Client: The target is an EthD family reductase, and the binder is an antibody Fv. How does the starting design sit on it?

Target sequence: MAKGVFLAFSNAANDQVHEEYNEWYDNVHMKEVLALPGVISARRFKLANAQIMPGDDAGGRNYLALYEVEVENWEDLARVQQQGFADGNITINTDLLQLDPMVQTMVFEEITAETRG

Starting design: VH: DVQLQESGPSLVKPSQTLSLTCSVTGDPKTINFYSWIRKFPGNRLEYMGYVFFFGFTGYNPSLKSRISITRDTSKNQYYLDLNSVTTEDTATYYCANLARGYWGQGTLVTVSA VL: DIVLTQSPATLSVTPGNSVSLSCRASQSVSKYLHWYQQKSHESPRLLIKAASKRMSGIPSRFSGSGSGTDFTLSINSVETEDFGMYFCQQSQELQTTFGGGTKLEIK

Folding the sequences together gives this model.
């Protein structure tokens, strides 16, 4: 079993729908992803108002969903997500999610874990 | 109230490319996965492939060298291109979201000299 | 890929009688087996999703059962509007497949 994180960087479709986008993301989309095999937990983050490099804007994507995952292989994670969309078990609300720039996703395998303590 | 409708030529000559458009209307905001299916004379259904709203595709291996499925999300349109057609490609072509059971009405394409 | 074998190929029935249609998968599809009806000159109509979940608007005389490799669509008291083709479809894999169909016709 390999551990890692699945990251989704996205934004609300426009400035008027941030609240609705976050409510949909928290109450619908995040729960749909959490129900997939191999997804352990989820946390959501908003881009902080200051960045180490002044002017960094995450490519126009103000929100991050971080999912902790545990899988036998990384191809399985991609497959279950694609299957979830195909089956309608995961959905994207295209009225609420910004399409340009498109959501950016990444999967990282955990190589080191330390806790301050 | 989502509606799918296929459009394109009804007659294509052998060796040409068959190009079809699936137009999606109504409120498709949570429908993110679209498939092309064809029905041959004799009522056999064949799954051709899919496109995910964000661009991922998958194709039936028997068609992989000849098929391309694309999309234009700003128009809510999804496209099928099937290259190098023969008379064996004569069928009724459907676009669908299989998860919700939404199908277009289908368009008959005849491949004939 | 997963082969779905439907039997019988043709089923003749007098309206009012009950019938069962079989779909057998070449490997387990769990409960990811769906049933469609297609009448002449119409698009396929999803009847049963996930082996046994009847879709909204589908008459209660239709029911589905099974899991794994063996699935059954039952029609109690067939009505004249029920004649046509019936297909099963698996979604266990993204490479979805359809069965060869059963033609339900008047006896």
């Amino acid at each position: 079993m390999a551990k890692g994180v699945f990251l989704a960087f996205s934004n609300a479709a426009n400035d008027q729908v941030h609240e609705e986008y976050n409510e949909w993301y928290d109450n619908v989309h995040m729960k749909e992803v959490l129900a997939l095999p191999g997804v352990i937990s989820a946390r959501r983050f908003k881009l902080a108002n200051a960045q180490i490099m002044p002017g960094d804007d995450a490519g126009g994507r103000n929100y991050l969903a971080l999912y902790e995952v545990e899988v036998e292989n990384w191809e399985d994670l991609a497959r279950v997500q694609q299957q979830g969309f195909a089956d309608g078990n995961i959905t994207i609300n295209t009225d609420l999610l910004q399409l340009d720039p498109m959501v950016q996703t990444m999967v990282f395998e955990e190589i080191t874990a330390e806790t301050r303590g | 109230d989502v509606q799918l409708q296929e459009s394109g030529p009804s007659l294509v000559k052998p060796s040409q490319t068959l190009s079809l458009t699936c137009s999606v209307t109504g409120d498709p905001k949570t429908i993110n996965f679209y498939s092309w299916i064809r029905k041959f004379p004799g009522n056999r259904l064949e799954y051709m492939g899919y496109v995910f709203f964000f661009g991922f595709t998958g194709y039936n291996p028997s068609l992989k060298s000849r098929i391309s499925i694309t999309r234009d999300t700003s128009k809510n349109q999804y496209y099928l291109d099937l290259n190098s057609v023969t008379t064996e490609d004569t069928a009724t072509y459907y676009c669908a979201n299989l998860a919700r059971g939404y199908w277009g009405q289908g368009t008959l394409v005849t491949v004939s000299a | 890929d997963i082969v779905l074998t439907q039997s019988p190929a043709t089923l003749s029935v007098t309206p009012g009688n009950s019938v069962s249609l079989s779909c057998r998968a070449s490997q387990s599809v769990s409960k990811y087996l769906h049933w469609y009806q297609q009448k002449s000159h119409e698009s396929p109509r999803l009847l049963i999703k996930a082996a046994s979940k009847r879709m909204s608007g589908i008459p209660s005389r239709f029911s589905g059962s099974g899991s794994g490799t063996d699935f059954t669509l039952s029609i109690n008291s067939v009505e004249t509007e029920d004649f046509g083709m019936y297909f099963c479809q698996q979604s266990q894999e993204l490479q979805t497949t359809f069965g060869g169909g059963t033609k339900l016709e008047i006896k």

Consultant: All structures and outcomes here are computed predictions, with no experiment to confirm them. Numbering is sequential along each chain, and binder residues are marked VH or VL.

In CDR-H1, VH Lys29, Thr30 and Asn32 follow the target loop from Thr91 to Asp95, while VH Phe33 rests on the target helix at Phe85 and Ala86. In CDR-H2, VH Phe52 also meets target Phe85, and VH Phe53 and Phe54 cover a largely hydrophobic loop surface. VH Ala99 touches target Asp87, and VL Ser91 and Leu94 sit by target Gln83. Each candidate is compared with the baseline, the best design so far.

Client: What does VH F52Y with VL S91L do?

Consultant: Predicted affinity is much lower. In the baseline, VH Phe52 lies against target Phe85 and VL Ser91 makes a backbone hydrogen bond to target Gln83. The candidate cannot be placed reliably, so its contacts cannot explain the loss.

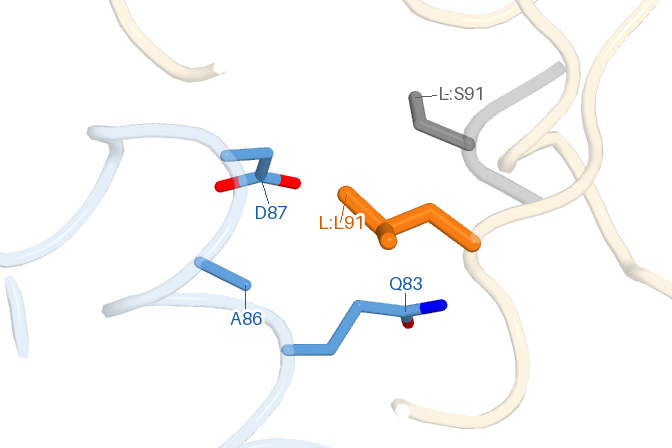
VL S91L near target Gln83, Ala86 and Asp87, with the old side chain gray, the new one orange and target residues blue. These views use one predicted model apiece and draw its polar contacts as dashes; the description keeps to bonds found in a majority of the models.

Client: And VH D27Y/N32Q, in CDR-H1?

Consultant: It is predicted to bind worse. VH Tyr27 removes a negative charge near target Asp95 but finds no lasting contact. VH Gln32 keeps the hydrogen bond to the target Ile92 backbone and reaches Phe85, while VH Lys29 loses a bond to target Thr94. The longer amide may displace the loop, though either replacement could be responsible.

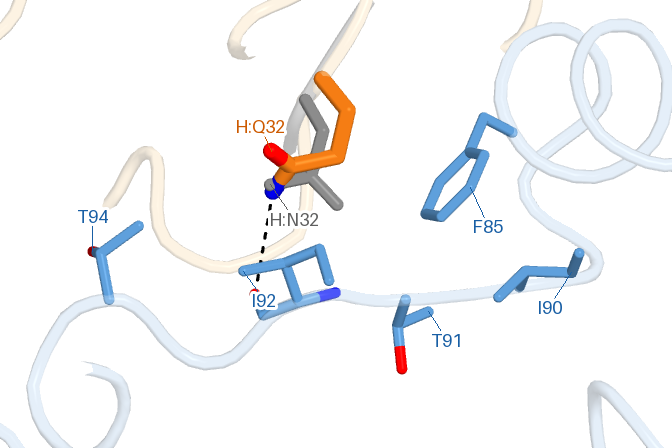
VH N32Q near target Phe85, Ile92 and Thr94.

Client: How about VH T30S/F54L?

Consultant: Predicted affinity is about the same, so the baseline stays. VH Ser30 keeps target Thr91 but loses Asn93. VH Leu54 keeps target Met102 and Val103 but loses Ile92 and Leu97, which suggests that an aromatic ring is dispensable there.

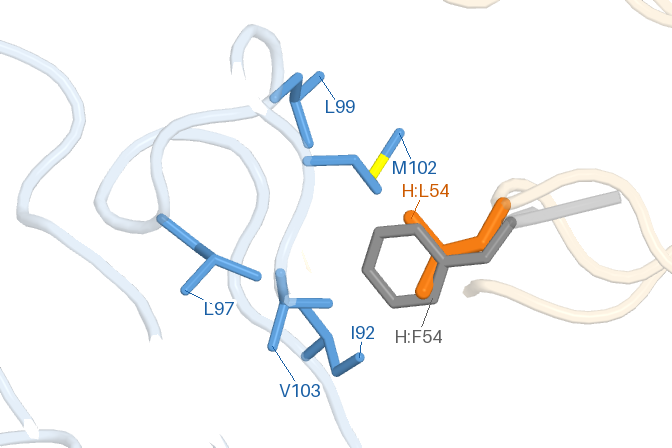
VH F54L among target Ile92, Leu97, Met102 and Val103.

Client: What happens with VH F33V/F53L?

Consultant: This is a poorer predicted binder. VH Val33 still touches target Ala86 but no longer reaches Phe85. VH Leu53 retains target Thr94 and Leu99 and adds Ile92. Reduced coverage of the helix is a plausible cause, although the pair does not isolate it.

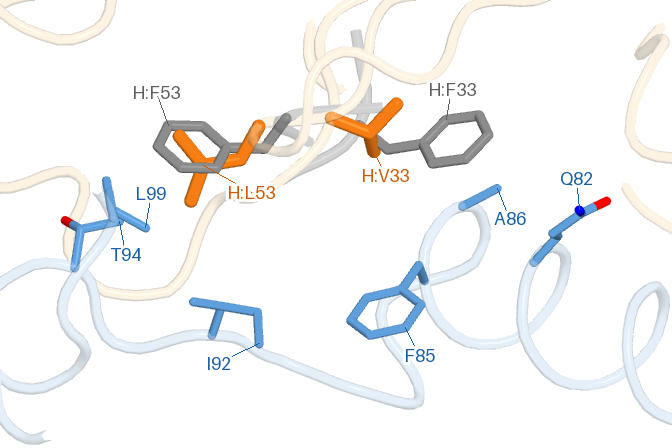
VH F33V/F53L with target Phe85, Ala86, Ile92, Thr94 and Leu99.

Client: And VL S91I/L94G, in CDR-L3?

Consultant: It is predicted to bind far worse. Both original residues make backbone hydrogen bonds to target Gln83, and VL Leu94 rests against target Gln82 and Gln83. Glycine has no side chain to offer there, but without a dependable pose the cause is uncertain.

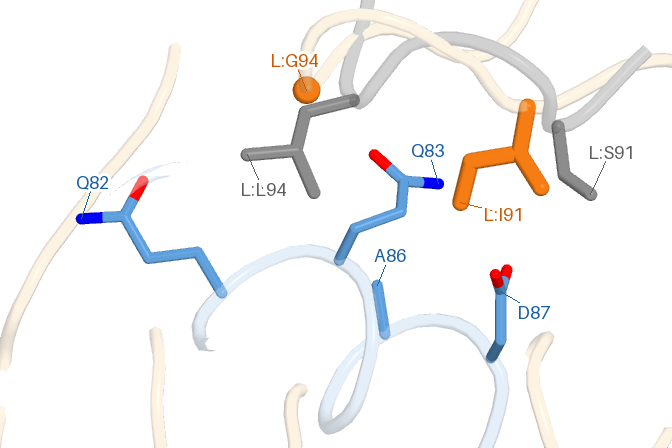
VL S91I/L94G laid onto the baseline pose beside target Gln82 and Gln83.

Client: What about VH N32E/F52L?

Consultant: Predicted affinity is lower. VH Glu32 touches target Phe85 and Ile92 but loses the bond to the Ile92 backbone, as might be expected when a carboxylate replaces an amide donor. VH Leu52 shifts from target Phe85 to Gln82. Either change could contribute.

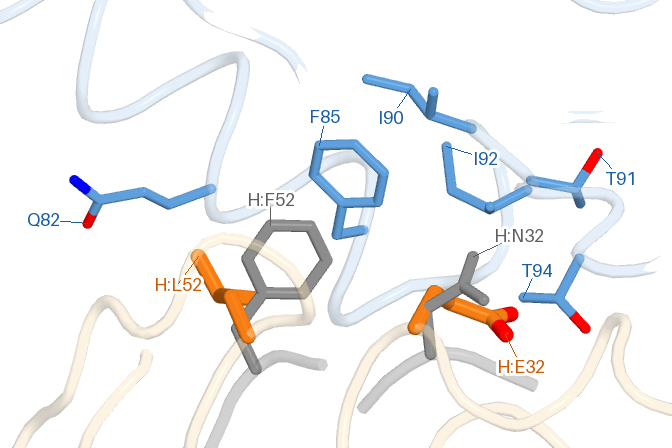
VH N32E/F52L near target Gln82, Phe85 and Ile92.

Client: How does VH K29L fare on its own?

Consultant: It is a poorer predicted binder. VH Leu29 keeps target Asn93 but loses Asp95 and the backbone hydrogen bonds with Thr94. VH Asn32 also switches its bond from target Ile92 to Ile90, suggesting that CDR-H1 slips along the target loop.

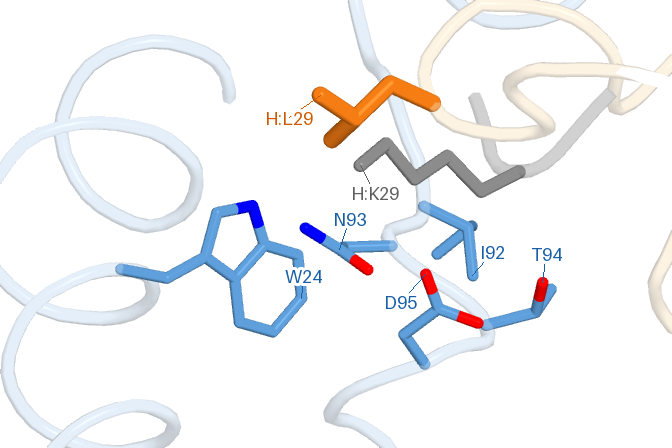
VH K29L beside target Asn93, Thr94 and Asp95.

Client: And VH F52M/F53G?

Consultant: That candidate is predicted to bind worse. VH Met52 spreads from target Phe85 onto Gln82 and Ala86, but VH Gly53 gives up target Thr94 and Leu99 and only grazes the surface. CDR-H1 also loses hydrogen bonds to target Ile92 and Thr94, so the cost may extend beyond the replaced residues.

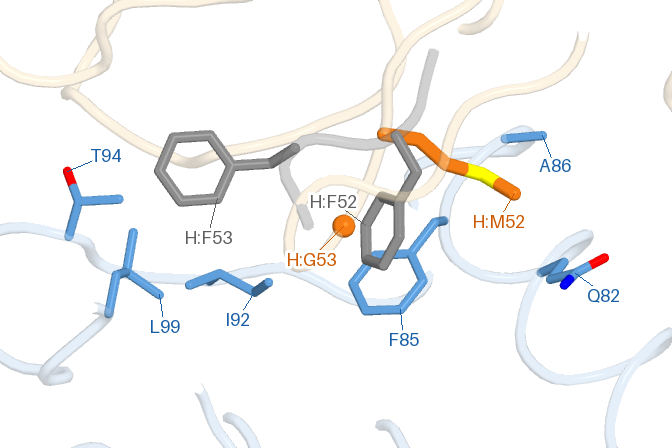
VH F52M/F53G with target Gln82, Phe85, Thr94 and Leu99.

Client: What does VH F53I/F54L give?

Consultant: A better predicted binder, and both replacements enter the baseline. VH Ile53 trades target Thr94 and Leu99 for Ile92, while VH Leu54 holds target Ile92, Met102 and Val103 and releases Leu97. Branched aliphatic side chains may fit this patch more comfortably than adjacent rings. VH Leu54 brings no gain in its earlier pairing, which points to VH Ile53 or the combination.

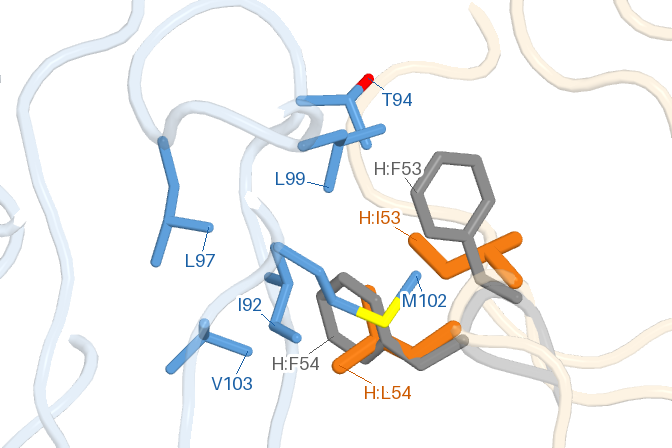
VH F53I/F54L among target Ile92, Leu99, Met102 and Val103.

Client: What about VH N32M?

Consultant: Predicted affinity is much lower. VH Met32 still lies against target Ile92, but its side chain cannot donate a hydrogen bond to that backbone. Neighbouring binder residues lose contact with target Asn93 and Asp95, so the short amide probably helps position CDR-H1.

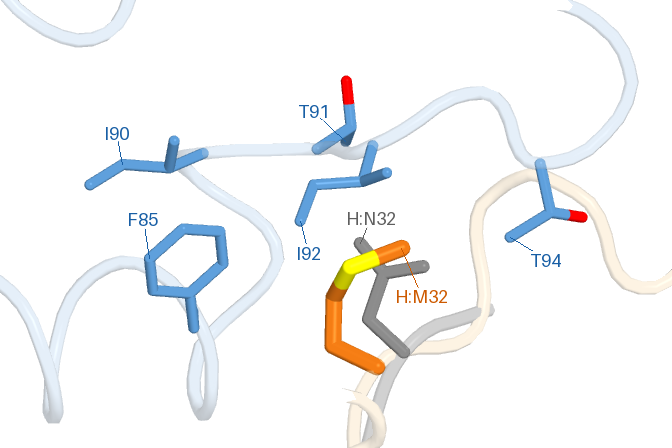
VH N32M near target Ile90, Thr91 and Ile92.

Client: And VH K29T?

Consultant: Predicted affinity is essentially unchanged, and the baseline keeps lysine. VH Thr29 loses target Asn93 but preserves the Asp95 contact and the backbone bonds with Thr94. Set beside leucine, this suggests that those bonds matter more than a positive charge.

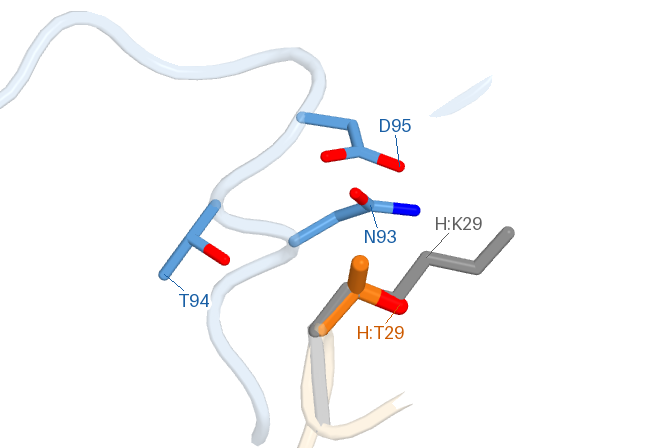
VH K29T beside target Asn93, Thr94 and Asp95.

Client: How does VH F52S with VL L94G do?

Consultant: It is a far poorer predicted binder. VH Ser52 loses target Phe85 and settles on nothing else, while VL Gly94 leaves target Gln82 and merely brushes Gln83. Both remove hydrophobic bulk from the helix, a likely cost that cannot be divided between them.

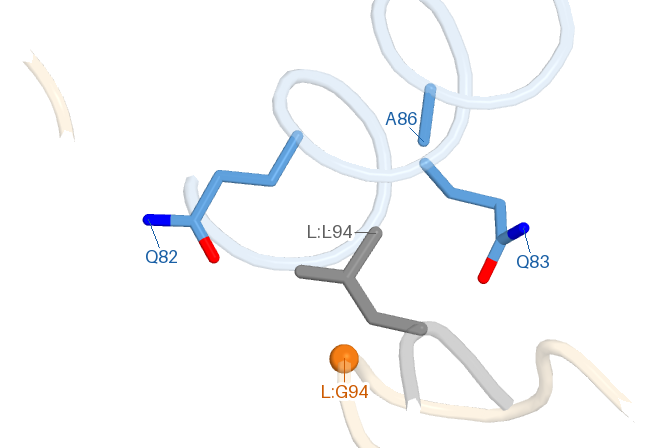
VL L94G near target Gln82, Gln83 and Ala86.

Client: What happens with VH F33W?

Consultant: Predicted affinity is higher, and VH Trp33 joins the baseline. It touches target Phe85 and Ala86, just as phenylalanine does. With the partners unchanged, the inference is that the larger ring covers them more fully.

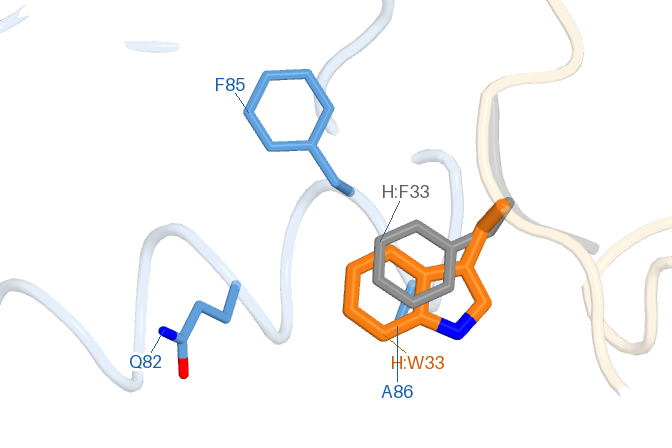
VH F33W beside target Gln82, Phe85 and Ala86.

Client: And VH I53A/A99F?

Consultant: It is predicted to bind much worse. VH Ile53 only skims target Thr94 in this baseline, and alanine's contact is similarly faint. In CDR-H3, VH Phe99 keeps target Asp87 and adds Ala86, yet VH Lys29 loses its backbone bonds with target Thr94. The added bulk may shift the binder, though the smaller VH Ala53 could also matter.

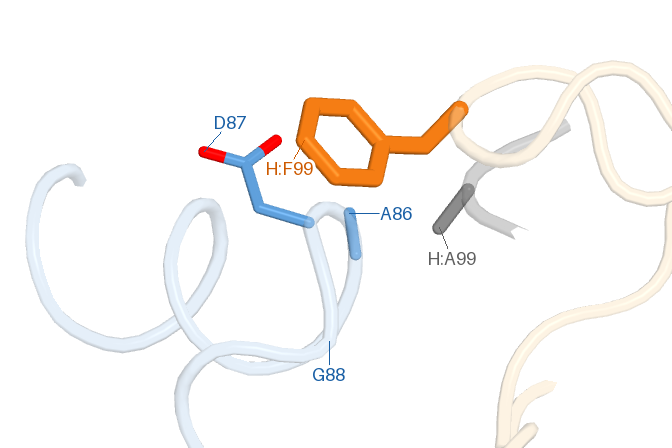
VH A99F near target Ala86, Asp87 and Gly88.

Client: What about VH W33I?

Consultant: Predicted affinity is far lower. Like valine, VH Ile33 reaches target Ala86 but misses Phe85, and VH Lys29 loses its bonds with target Thr94. This lone replacement supports the idea that a broad aromatic ring is needed to span the helix.

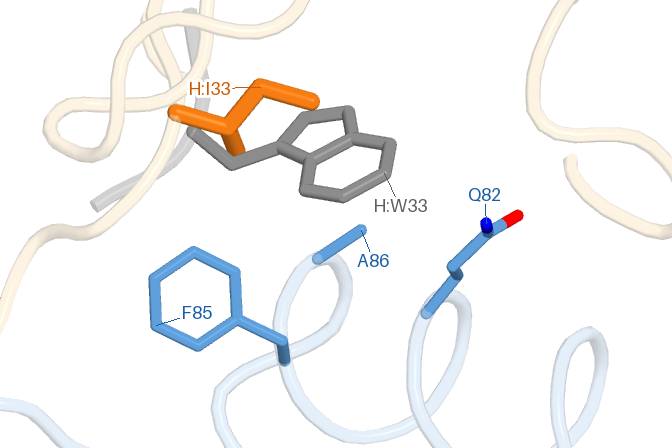
VH W33I beside target Gln82, Phe85 and Ala86.

Client: How about VH F52L/F56A, in CDR-H2?

Consultant: This candidate is predicted to bind worse. VH Leu52 keeps target Phe85, but VH Ala56 scarcely reaches target Gln82, where phenylalanine rests. VH Leu54 also loses target Ile92. A new hydrogen bond from VH Tyr50 to target Gln82 apparently does not make up for the thinner packing.

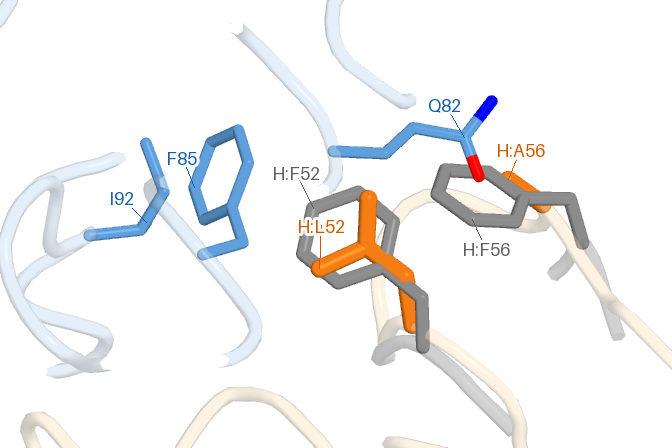
VH F52L/F56A with target Gln82, Phe85 and Ile92.

Client: And VH L54Q/F56W?

Consultant: It is predicted to bind about equally well, so neither replacement is kept. VH Gln54 retains leucine's partners and bonds to the target Val103 backbone, while VH Trp56 keeps target Gln82 and adds Phe85. The contacts do not explain the lack of gain.

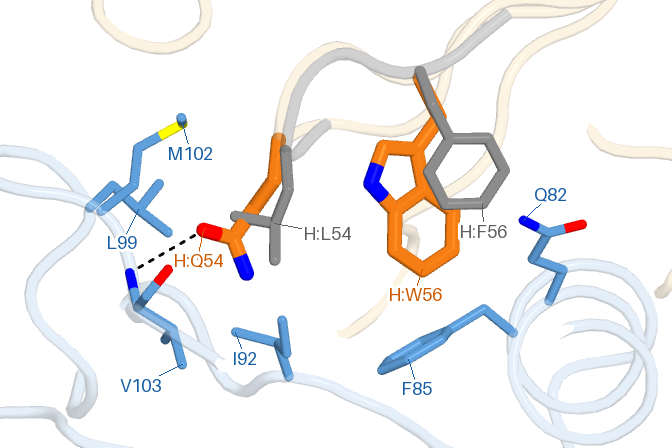
VH L54Q/F56W among target Gln82, Phe85, Met102 and Val103.

Client: What does VH F56L with VL Y32R do?

Consultant: It is a better predicted binder and becomes the baseline. VH Leu56 maintains the contact with target Gln82. In CDR-L1, VL Tyr32 has no consistent partner, whereas VL Arg32 forms a salt bridge with target Asp87. That charge pairing is a plausible reason, but neither replacement appears alone.

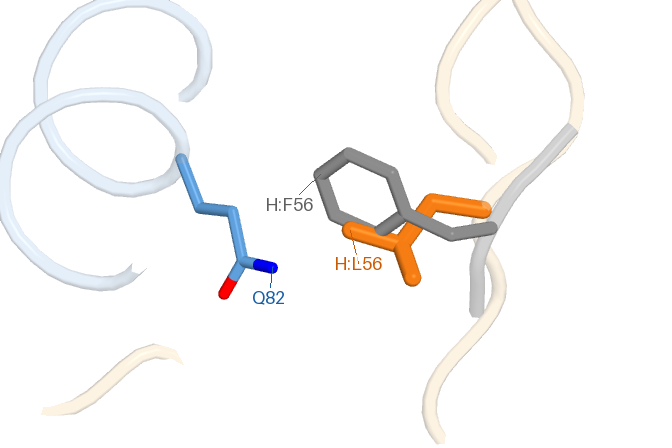
VH F56L beside target Gln82.

Client: Which design is best overall?

Consultant: The one carrying VH F33W/F53I/F54L/F56L and VL Y32R. It is predicted to bind far better than the starting design, with a confidently modelled interface.

Final design: VH: DVQLQESGPSLVKPSQTLSLTCSVTGDPKTINWYSWIRKFPGNRLEYMGYVFILGLTGYNPSLKSRISITRDTSKNQYYLDLNSVTTEDTATYYCANLARGYWGQGTLVTVSA VL: DIVLTQSPATLSVTPGNSVSLSCRASQSVSKRLHWYQQKSHESPRLLIKAASKRMSGIPSRFSGSGSGTDFTLSINSVETEDFGMYFCQQSQELQTTFGGGTKLEIK

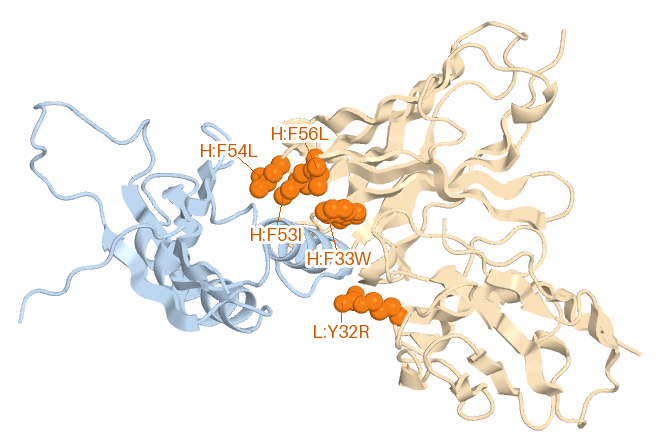
The whole final complex, with the target pale blue, the binder pale orange and side chains that differ from the start as orange spheres.

Client: So what does this target want from a binder?

Consultant: On the target helix, the predictions favor a large aromatic at VH 33, preferably tryptophan, over Phe85 and Ala86. Along the target loop, they favor VH Asn32 bonding to the Ile92 backbone, and lysine or threonine at VH 29 preserving the backbone bonds with Thr94. Two further preferences come as pairs: VH Ile53 and Leu54 on the hydrophobic patch of target Ile92, Met102 and Val103, and VH Leu56 on target Gln82 together with VL Arg32 opposite target Asp87.

They argue against branched aliphatics at VH 33, leucine at VH 29 and replacing VH Asn32. On evidence from paired replacements only, they also favor keeping VH Phe52, VH Ala99, VL Ser91 and VL Leu94, and avoiding very small residues at VH 53 and 56. Added contacts alone do not reliably raise predicted affinity, especially when CDR-H1 loses its hydrogen bonds to the target loop.